Shaping a nanobody against ribosomal protein S20

An arginine on a helix of 30S ribosomal protein S20 from Rubrivirga offers a long, positively charged side chain suited to hydrogen bonding with a partner's backbone. Here that partner is a nanobody, with binding loops CDR1, CDR2 and CDR3. All structures and binding effects are computed, and none has been tested experimentally.

Target: MPQHKSAAKRVRQDAKRRLRNRYQKVRLRTLVKEIQSETDPADAQAKLNAAKAQIDRLAGRRVVHPNTAARVKSQLERHVQTLG

Starting nanobody: DVQLVESGGGLVQAGGSLGLSCAASGTDFIPLSAGWYRQAPGKQREMVATSYSSGRTKYADSAKGRFTISRDNAKNTVYLQMNSLKPEDTAVYYCNYEAINLDPKGGNYWGQGTQVTVSS

Co-folded model of the target and the binder:
């Protein structure tokens, strides 16, 4: 039954996608923690730039909502400003 | 769900001291900032002290030299030690946490408030 094979494929693909998305969110949380622990403003800015690029990528892939992405970028920017 | 539980409020005579604490639960985020605000009857809520995850602190002019903010990240708790209290410090004190999370609702959390009353 072609319909059953397509349904099984979708279930397996959805599970793989959910795992990949969870991993990307864990990576983002790790980047956030690394920025928060950084004391040098120049190094923190470099990490911030990398984190903003990753946040934009996740928003473009709908892993995170665009409004959440904007908020998180703004929060990180303000944090790095407190190091200066 | 993030919950903030304040404690330590009460009645104290002018010149006295009082320690406030605020424990956060329901999150594994390190807060970007944790702090204390207050609101006296008929006045707007105002910042009293803020502790940033960078290690910086900020105090309102009215609190400088008398109040000390500190935090224990292992316990997700922020403290406000208030010394040399004046009747003008009478207010409801609220703790505030700002944290990064991926929840669309999240980021800025408030406690229920604790009353501080300073009698002359």
């Amino acid at each position: 039954m072609p319909q059953h094979k397509s349904a099984a494929k979708r279930v397996r693909q959805d599970a793989k996608r959910r795992l990949r998305n969870r991993y990307q969110k864990v990576r983002l949380r790790t980047l956030v923690k690394e920025i928060q622990s950084e004391t040098d403003p120049a190094d923190a800015q470099a990490k911030l730039n990398a984190a903003k690029a990753q946040i934009d990528r996740l928003a473009g892939r709908r892993v995170v909502h665009p409004n959440t992405a904007a908020r998180v970028k703004s929060q990180l920017e303000r944090h790095v400003q407190t190091l200066g | 769900d993030v919950q903030l539980v304040e404690s330590g409020g009460g009645l104290v005579q002018a010149g006295g001291s009082l320690g406030l604490s605020c424990a956060a639960s329901g999150t594994d985020f390190i807060p970007l900032s944790a702090g204390w605000y207050r609101q006296a009857p008929g006045k707007q809520r105002e910042m009293v002290a803020t502790s940033y995850s960078s290690g910086r602190t900020k105090y309102a002019d009215s609190a400088k030299g008398r109040f000390t903010i500190s935090r224990d990240n292992a316990k997700n708790t922020v403290y406000l030690q208030m010394n040399s209290l004046k009747p003008e410090d009478t207010a409801v004190y609220y703790c505030n946490y700002e944290a990064i999370n991926l929840d669309p609702k999240g980021g800025n959390y408030w406690g229920q408030g604790t009353q501080v009353t300073v009698s002359s």

Numbering runs sequentially along each chain, without an antibody scheme. Each variant is built on and compared with the template, the best design so far.

What does changing the nanobody's Phe29 to Val do in CDR1? Prediction: the rank holds level. Neither side chain touches the target consistently, so the ring appears dispensable.

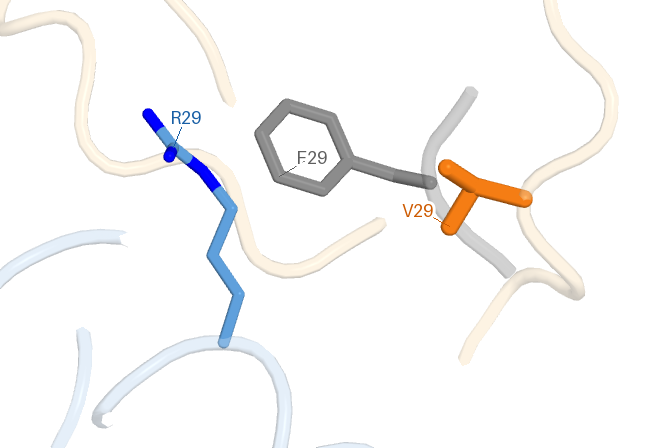
Phe29 to Val near target Arg29, with the old side chain gray, the new one orange and target residues blue. Only one of the repeated predictions is pictured each time, with dashes for its possible hydrogen bonds; the description keeps to bonds found in a majority of the models.

What about Gly106 to Ile in CDR3? Prediction: the variant ranks lower. Glycine's backbone hydrogen-bonds to target Arg71, whereas the isoleucine version cannot be placed reliably. A branched side chain may crowd the loop or restrict its bend.

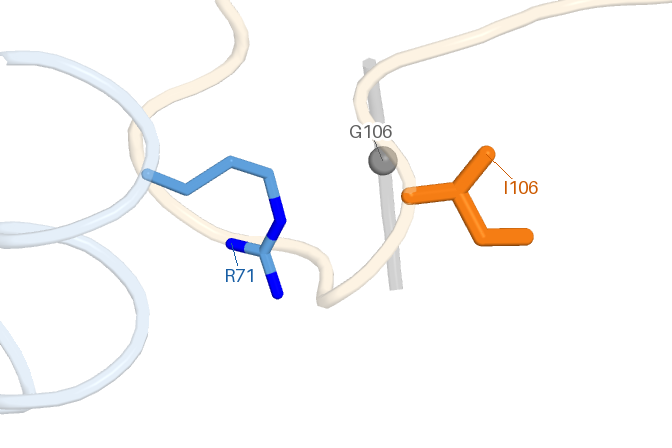
Gly106 to Ile, with target Arg71.

How does Tyr52 to His fare in CDR2? Prediction: binding is essentially unchanged. Tyrosine rests against target Thr82. The smaller ring keeps that contact and adds His79, to no clear benefit.

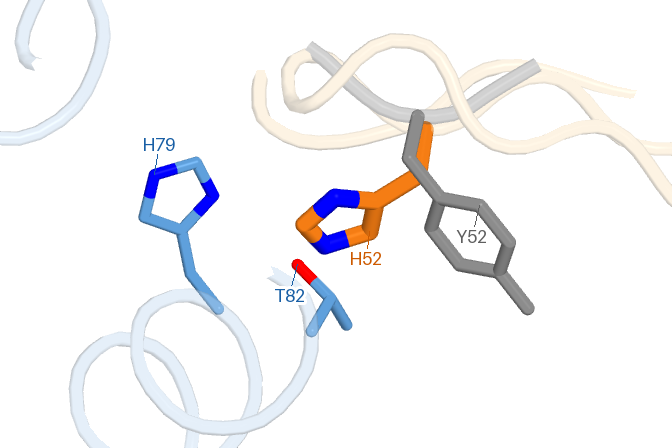
Tyr52 to His, with target His79 and Thr82.

And Ser54 to Thr, also in CDR2? Prediction: affinity rises, and this becomes the template. Serine hydrogen-bonds to target Thr82 and touches Leu83, while threonine packs against both without the bond. Its extra methyl group probably suits the nonpolar leucine.

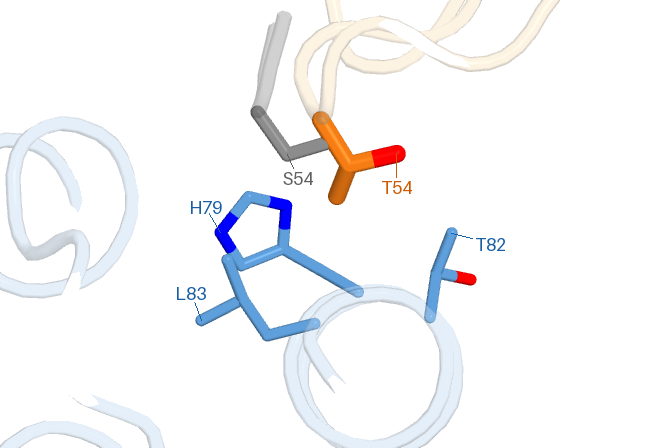
Ser54 to Thr, with target His79, Thr82 and Leu83.

What follows from Ile100 to Pro in CDR3? Prediction: binding is weaker. Isoleucine reaches target Val32, Gln36, Val72, Gln75 and Leu76, but proline retains only Val32 and Leu76. Despite some gains in the other loops, the constrained ring seems to fit this largely hydrophobic patch less well.

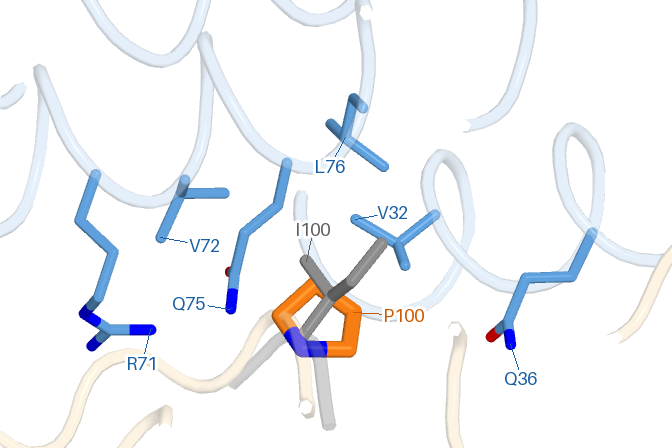
Ile100 to Pro, with target Val32, Val72, Leu76 and neighbors.

What happens with Glu98 to Ala in CDR3? Prediction: affinity falls. Glutamate hydrogen-bonds to target Gln75 and forms a salt bridge, a pairing of opposite charges, with Arg78. Alanine can do neither, which may explain why its binding position is uncertain.

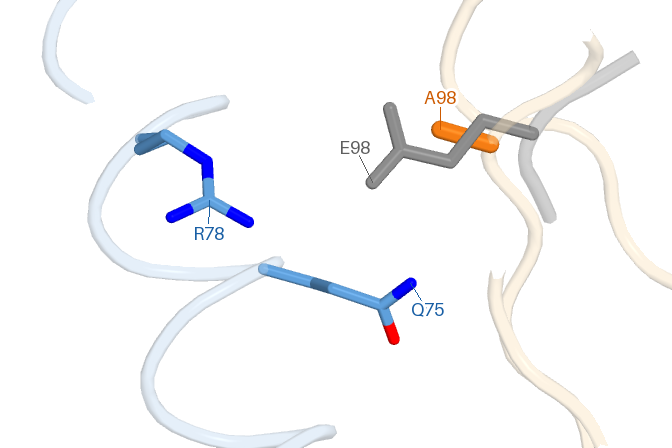
Glu98 to Ala, with target Gln75 and Arg78.

Where does Leu102 to His leave CDR3? Prediction: the design ranks far lower. Leucine lies against target Lys25, Leu28 and Arg29, whose long side chains all offer hydrocarbon surface. A flat, polar ring likely fits poorly there, and no dependable complex emerges.

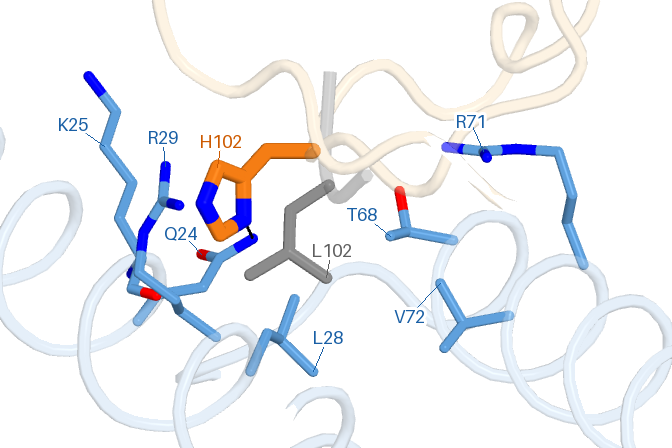
Leu102 to His, with target Lys25, Leu28, Arg29 and neighbors.

What of Asn101 to Trp next door? Prediction: binding is much weaker. Asparagine bonds to target Arg71 through its backbone, and with tryptophan the docking becomes unreliable. The bulky ring may disrupt the loop shape behind that bond.

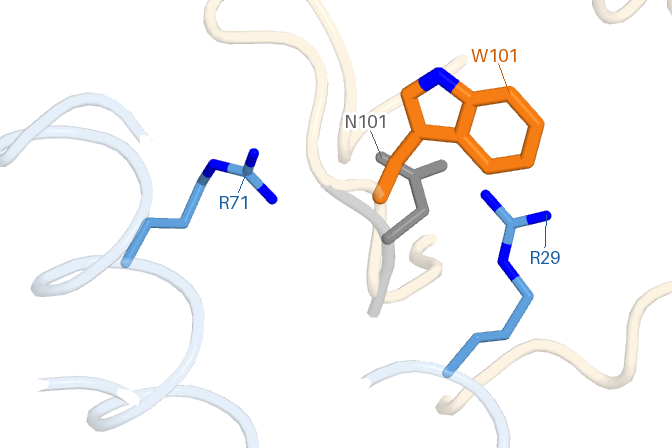
Asn101 to Trp, with target Arg29 and Arg71.

How do Pro31 to Ser in CDR1 and Asn101 to Thr in CDR3 combine? Prediction: the rank barely moves. Proline only grazes target Gln36, whereas serine makes a backbone bond to it, though a few nearby contacts disappear. Threonine preserves the backbone bond to Arg71, suggesting that another compact residue can serve.

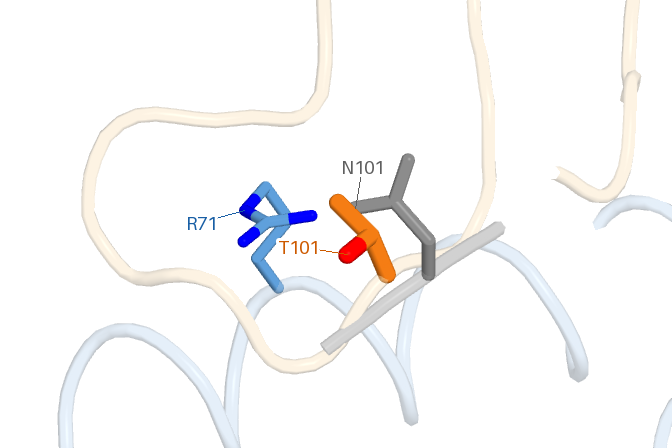
Asn101 to Thr, with target Arg71.

What about Ile30 to Tyr in CDR1 with Ile100 to Gln in CDR3? Prediction: affinity falls sharply. The template's Ile30 contacts target Gln36, and Ile100 covers the hydrophobic patch around Val32. The variant finds no convincing fit. Added bulk or buried polarity could be responsible, but the pair cannot separate them.

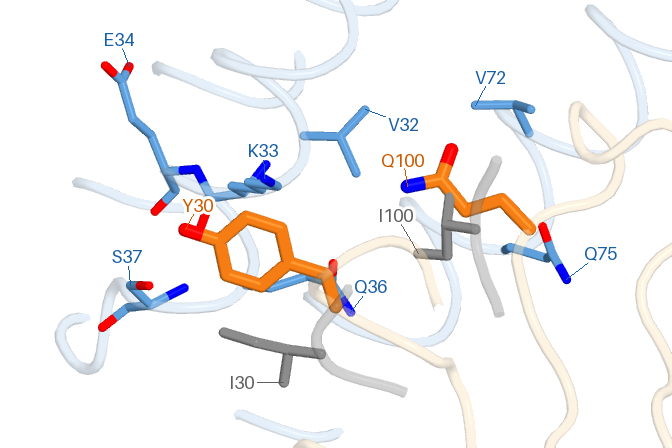
Ile30 to Tyr and Ile100 to Gln laid onto the earlier pose, with target Val32, Gln36, Val72 and neighbors.

What does Lys105 to Pro do in CDR3? Prediction: binding is much stronger, making this the template. Lysine has no lasting contact, while proline meets target Thr68. CDR1 contacts shift too: Asp28 pairs with target Arg29, and Ile30 gains Arg29 and Val32 while losing its bond to Gln36. Removing a positive charge near this basic surface plausibly helps.

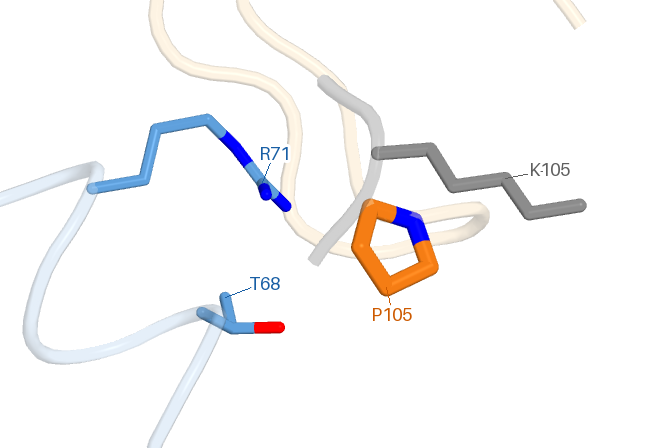
Lys105 to Pro, with the old binder laid onto the new pose beside target Thr68 and Arg71.

How does Glu98 to Asp compare in CDR3? Prediction: affinity stays about level. The shorter acid keeps the salt bridge to target Arg78 and hydrogen-bonds to Gln75, which glutamate packs against in this template. Charge seems to matter more than length.

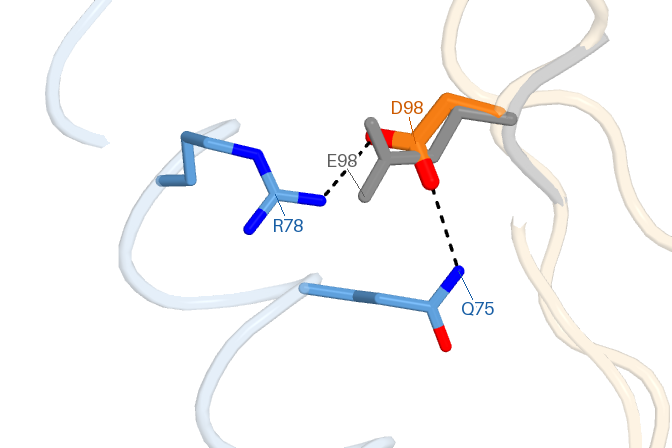
Glu98 to Asp, with target Gln75 and Arg78.

What comes of Ile100 to Val plus Pro104 to Thr, both in CDR3? Prediction: the pair ranks higher and becomes the template. Valine gives up target Gln75 but keeps Val32, Val72 and Leu76. Where proline had no persistent contact, threonine's backbone bonds to Thr68 and Arg71. The nanobody's Pro105 also gains a bond to Arg71, while Asp28 loses its salt bridge. The loop may seat better, though neither change can be credited alone.

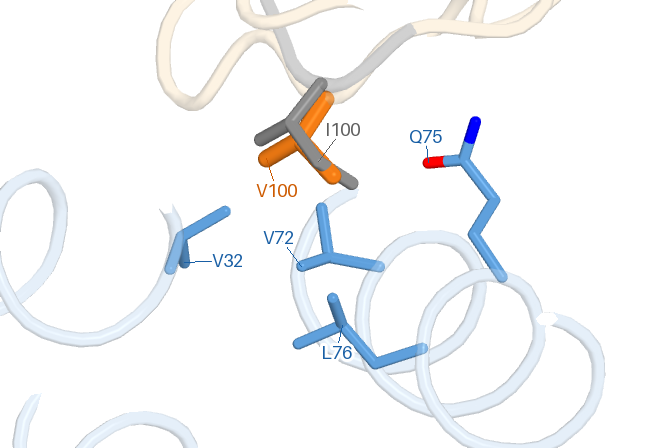
Ile100 to Val, with target Val32, Val72, Gln75 and Leu76.

And Pro105 to Ile in the same loop? Prediction: binding is comparable. Isoleucine keeps the backbone bond to target Arg71 and adds packing on Asn67. Proline's rigidity therefore looks unnecessary in this template, which fits the idea that losing lysine mattered.

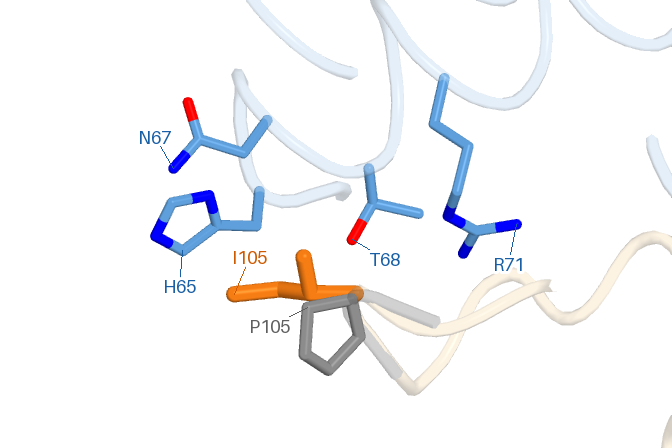
Pro105 to Ile, with target His65, Asn67, Thr68 and Arg71.

How do Ile30 to Lys and Leu32 to Arg fare together in CDR1? Prediction: the variant ranks much lower. The isoleucine covers target Arg29, Val32, Lys33 and Gln36, and the leucine covers Gln36, Gln75, Leu76 and His79. Their replacements yield no trustworthy arrangement, perhaps because they bring positive charge to a basic, partly greasy face. Either change could dominate.

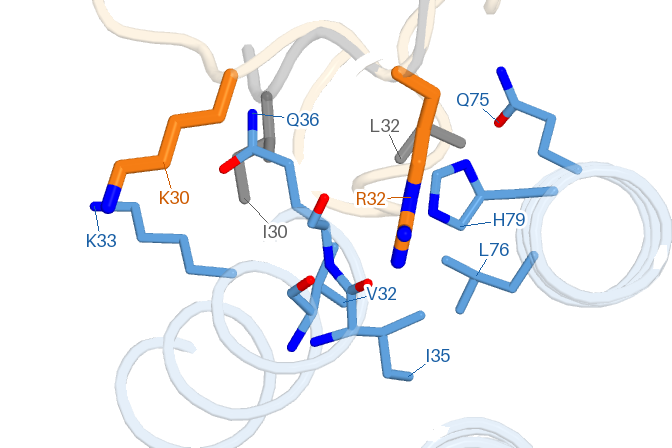
Ile30 to Lys and Leu32 to Arg laid onto the earlier pose, with target Lys33, Gln36, Leu76 and neighbors.

What about Leu32 to Thr alone? Prediction: affinity drops steeply. Threonine hydrogen-bonds to target Gln36 and still touches His79, but loses Gln75 and Leu76. The new bond apparently cannot replace leucine's nonpolar reach.

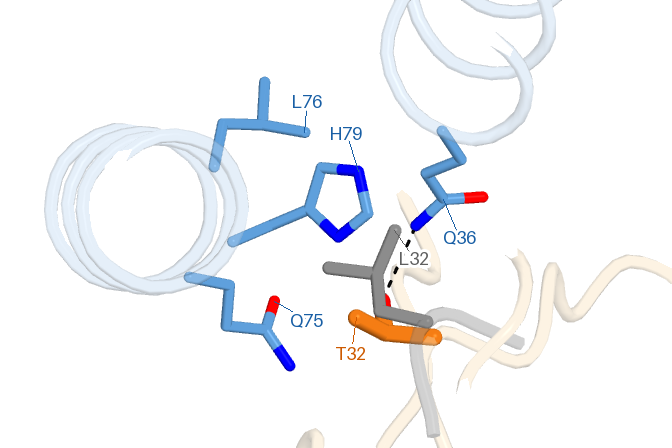
Leu32 to Thr, with target Gln36, Gln75, Leu76 and His79.

What results from Ile30 to Leu in CDR1 with Ser53 to Arg in CDR2? Prediction: binding is weaker. Leucine keeps target Arg29, Val32 and Lys33 but misses Gln36. Arginine touches Gln36 without serine's hydrogen bond to its backbone, and the nanobody's Leu32 loses it too. A looser hold there may outweigh gains elsewhere, with each change's share unknown.

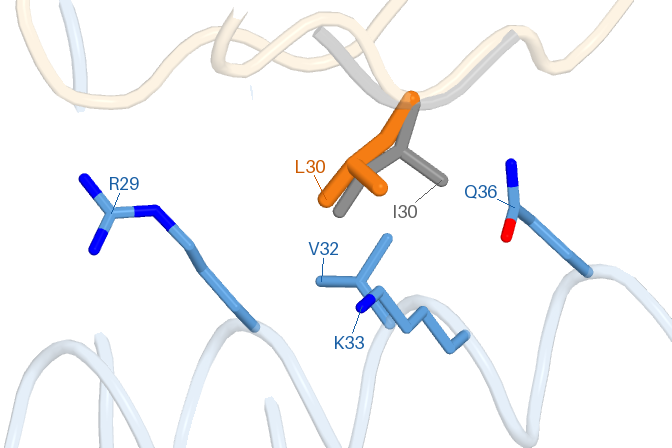
Ile30 to Leu, with target Arg29, Val32, Lys33 and Gln36.

Where does Leu102 to Ile rank in CDR3? Prediction: about even with the template. Both touch target Leu28 and Arg29, with isoleucine trading Val72 for Lys25. Either aliphatic shape seems acceptable.

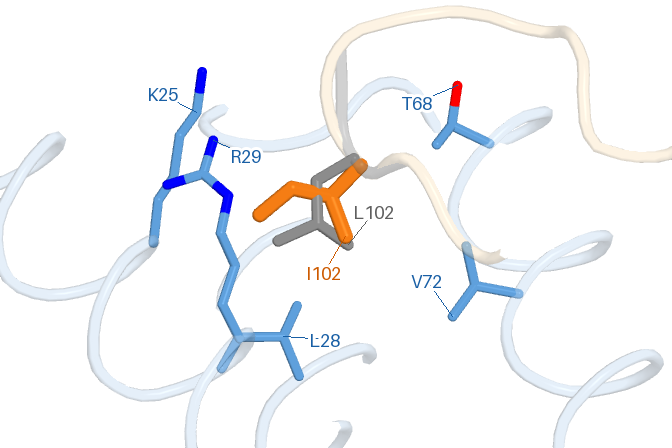
Leu102 to Ile, with target Lys25, Leu28, Arg29, Thr68 and Val72.

The best design carries Ser54 to Thr, Ile100 to Val, Pro104 to Thr and Lys105 to Pro. It ranks far above the start, with a confidently modeled interface.

Final nanobody: DVQLVESGGGLVQAGGSLGLSCAASGTDFIPLSAGWYRQAPGKQREMVATSYSTGRTKYADSAKGRFTISRDNAKNTVYLQMNSLKPEDTAVYYCNYEAVNLDTPGGNYWGQGTQVTVSS

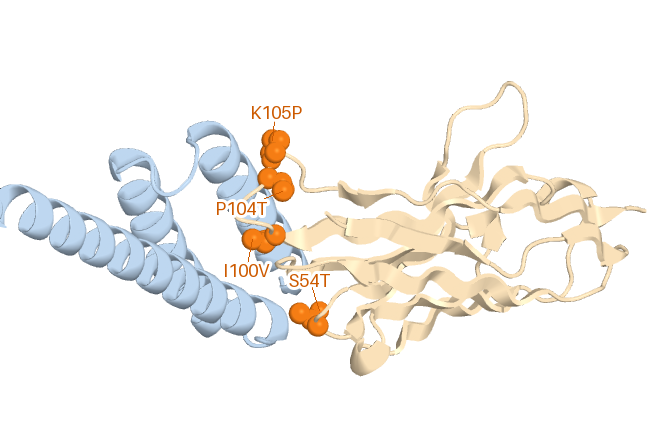
The final complex, with the target pale blue, the nanobody pale orange and the changed side chains as orange spheres.

For this target, the predictions favor aliphatic side chains on its helices: leucine at nanobody position 32 against target Leu76 and His79, valine or isoleucine at 100 against Val32 and Val72, and leucine or isoleucine at 102 against Leu28 and Arg29. Isoleucine at 30 and serine at 53 are worth keeping around target Gln36, though their replacements appear only in pairs. Threonine at 54 suits target Leu83, and an acid at 98 suits Arg78.

Target Arg71 is held by the CDR3 backbone, where the models favor a compact residue at 101, proline or isoleucine at 105 and glycine at 106, with threonine at 104 supported only alongside Val100. They argue against bulk at 101 or 106, proline at 100, polar replacements at the hydrophobic contacts, and extra positive charge facing this already basic protein.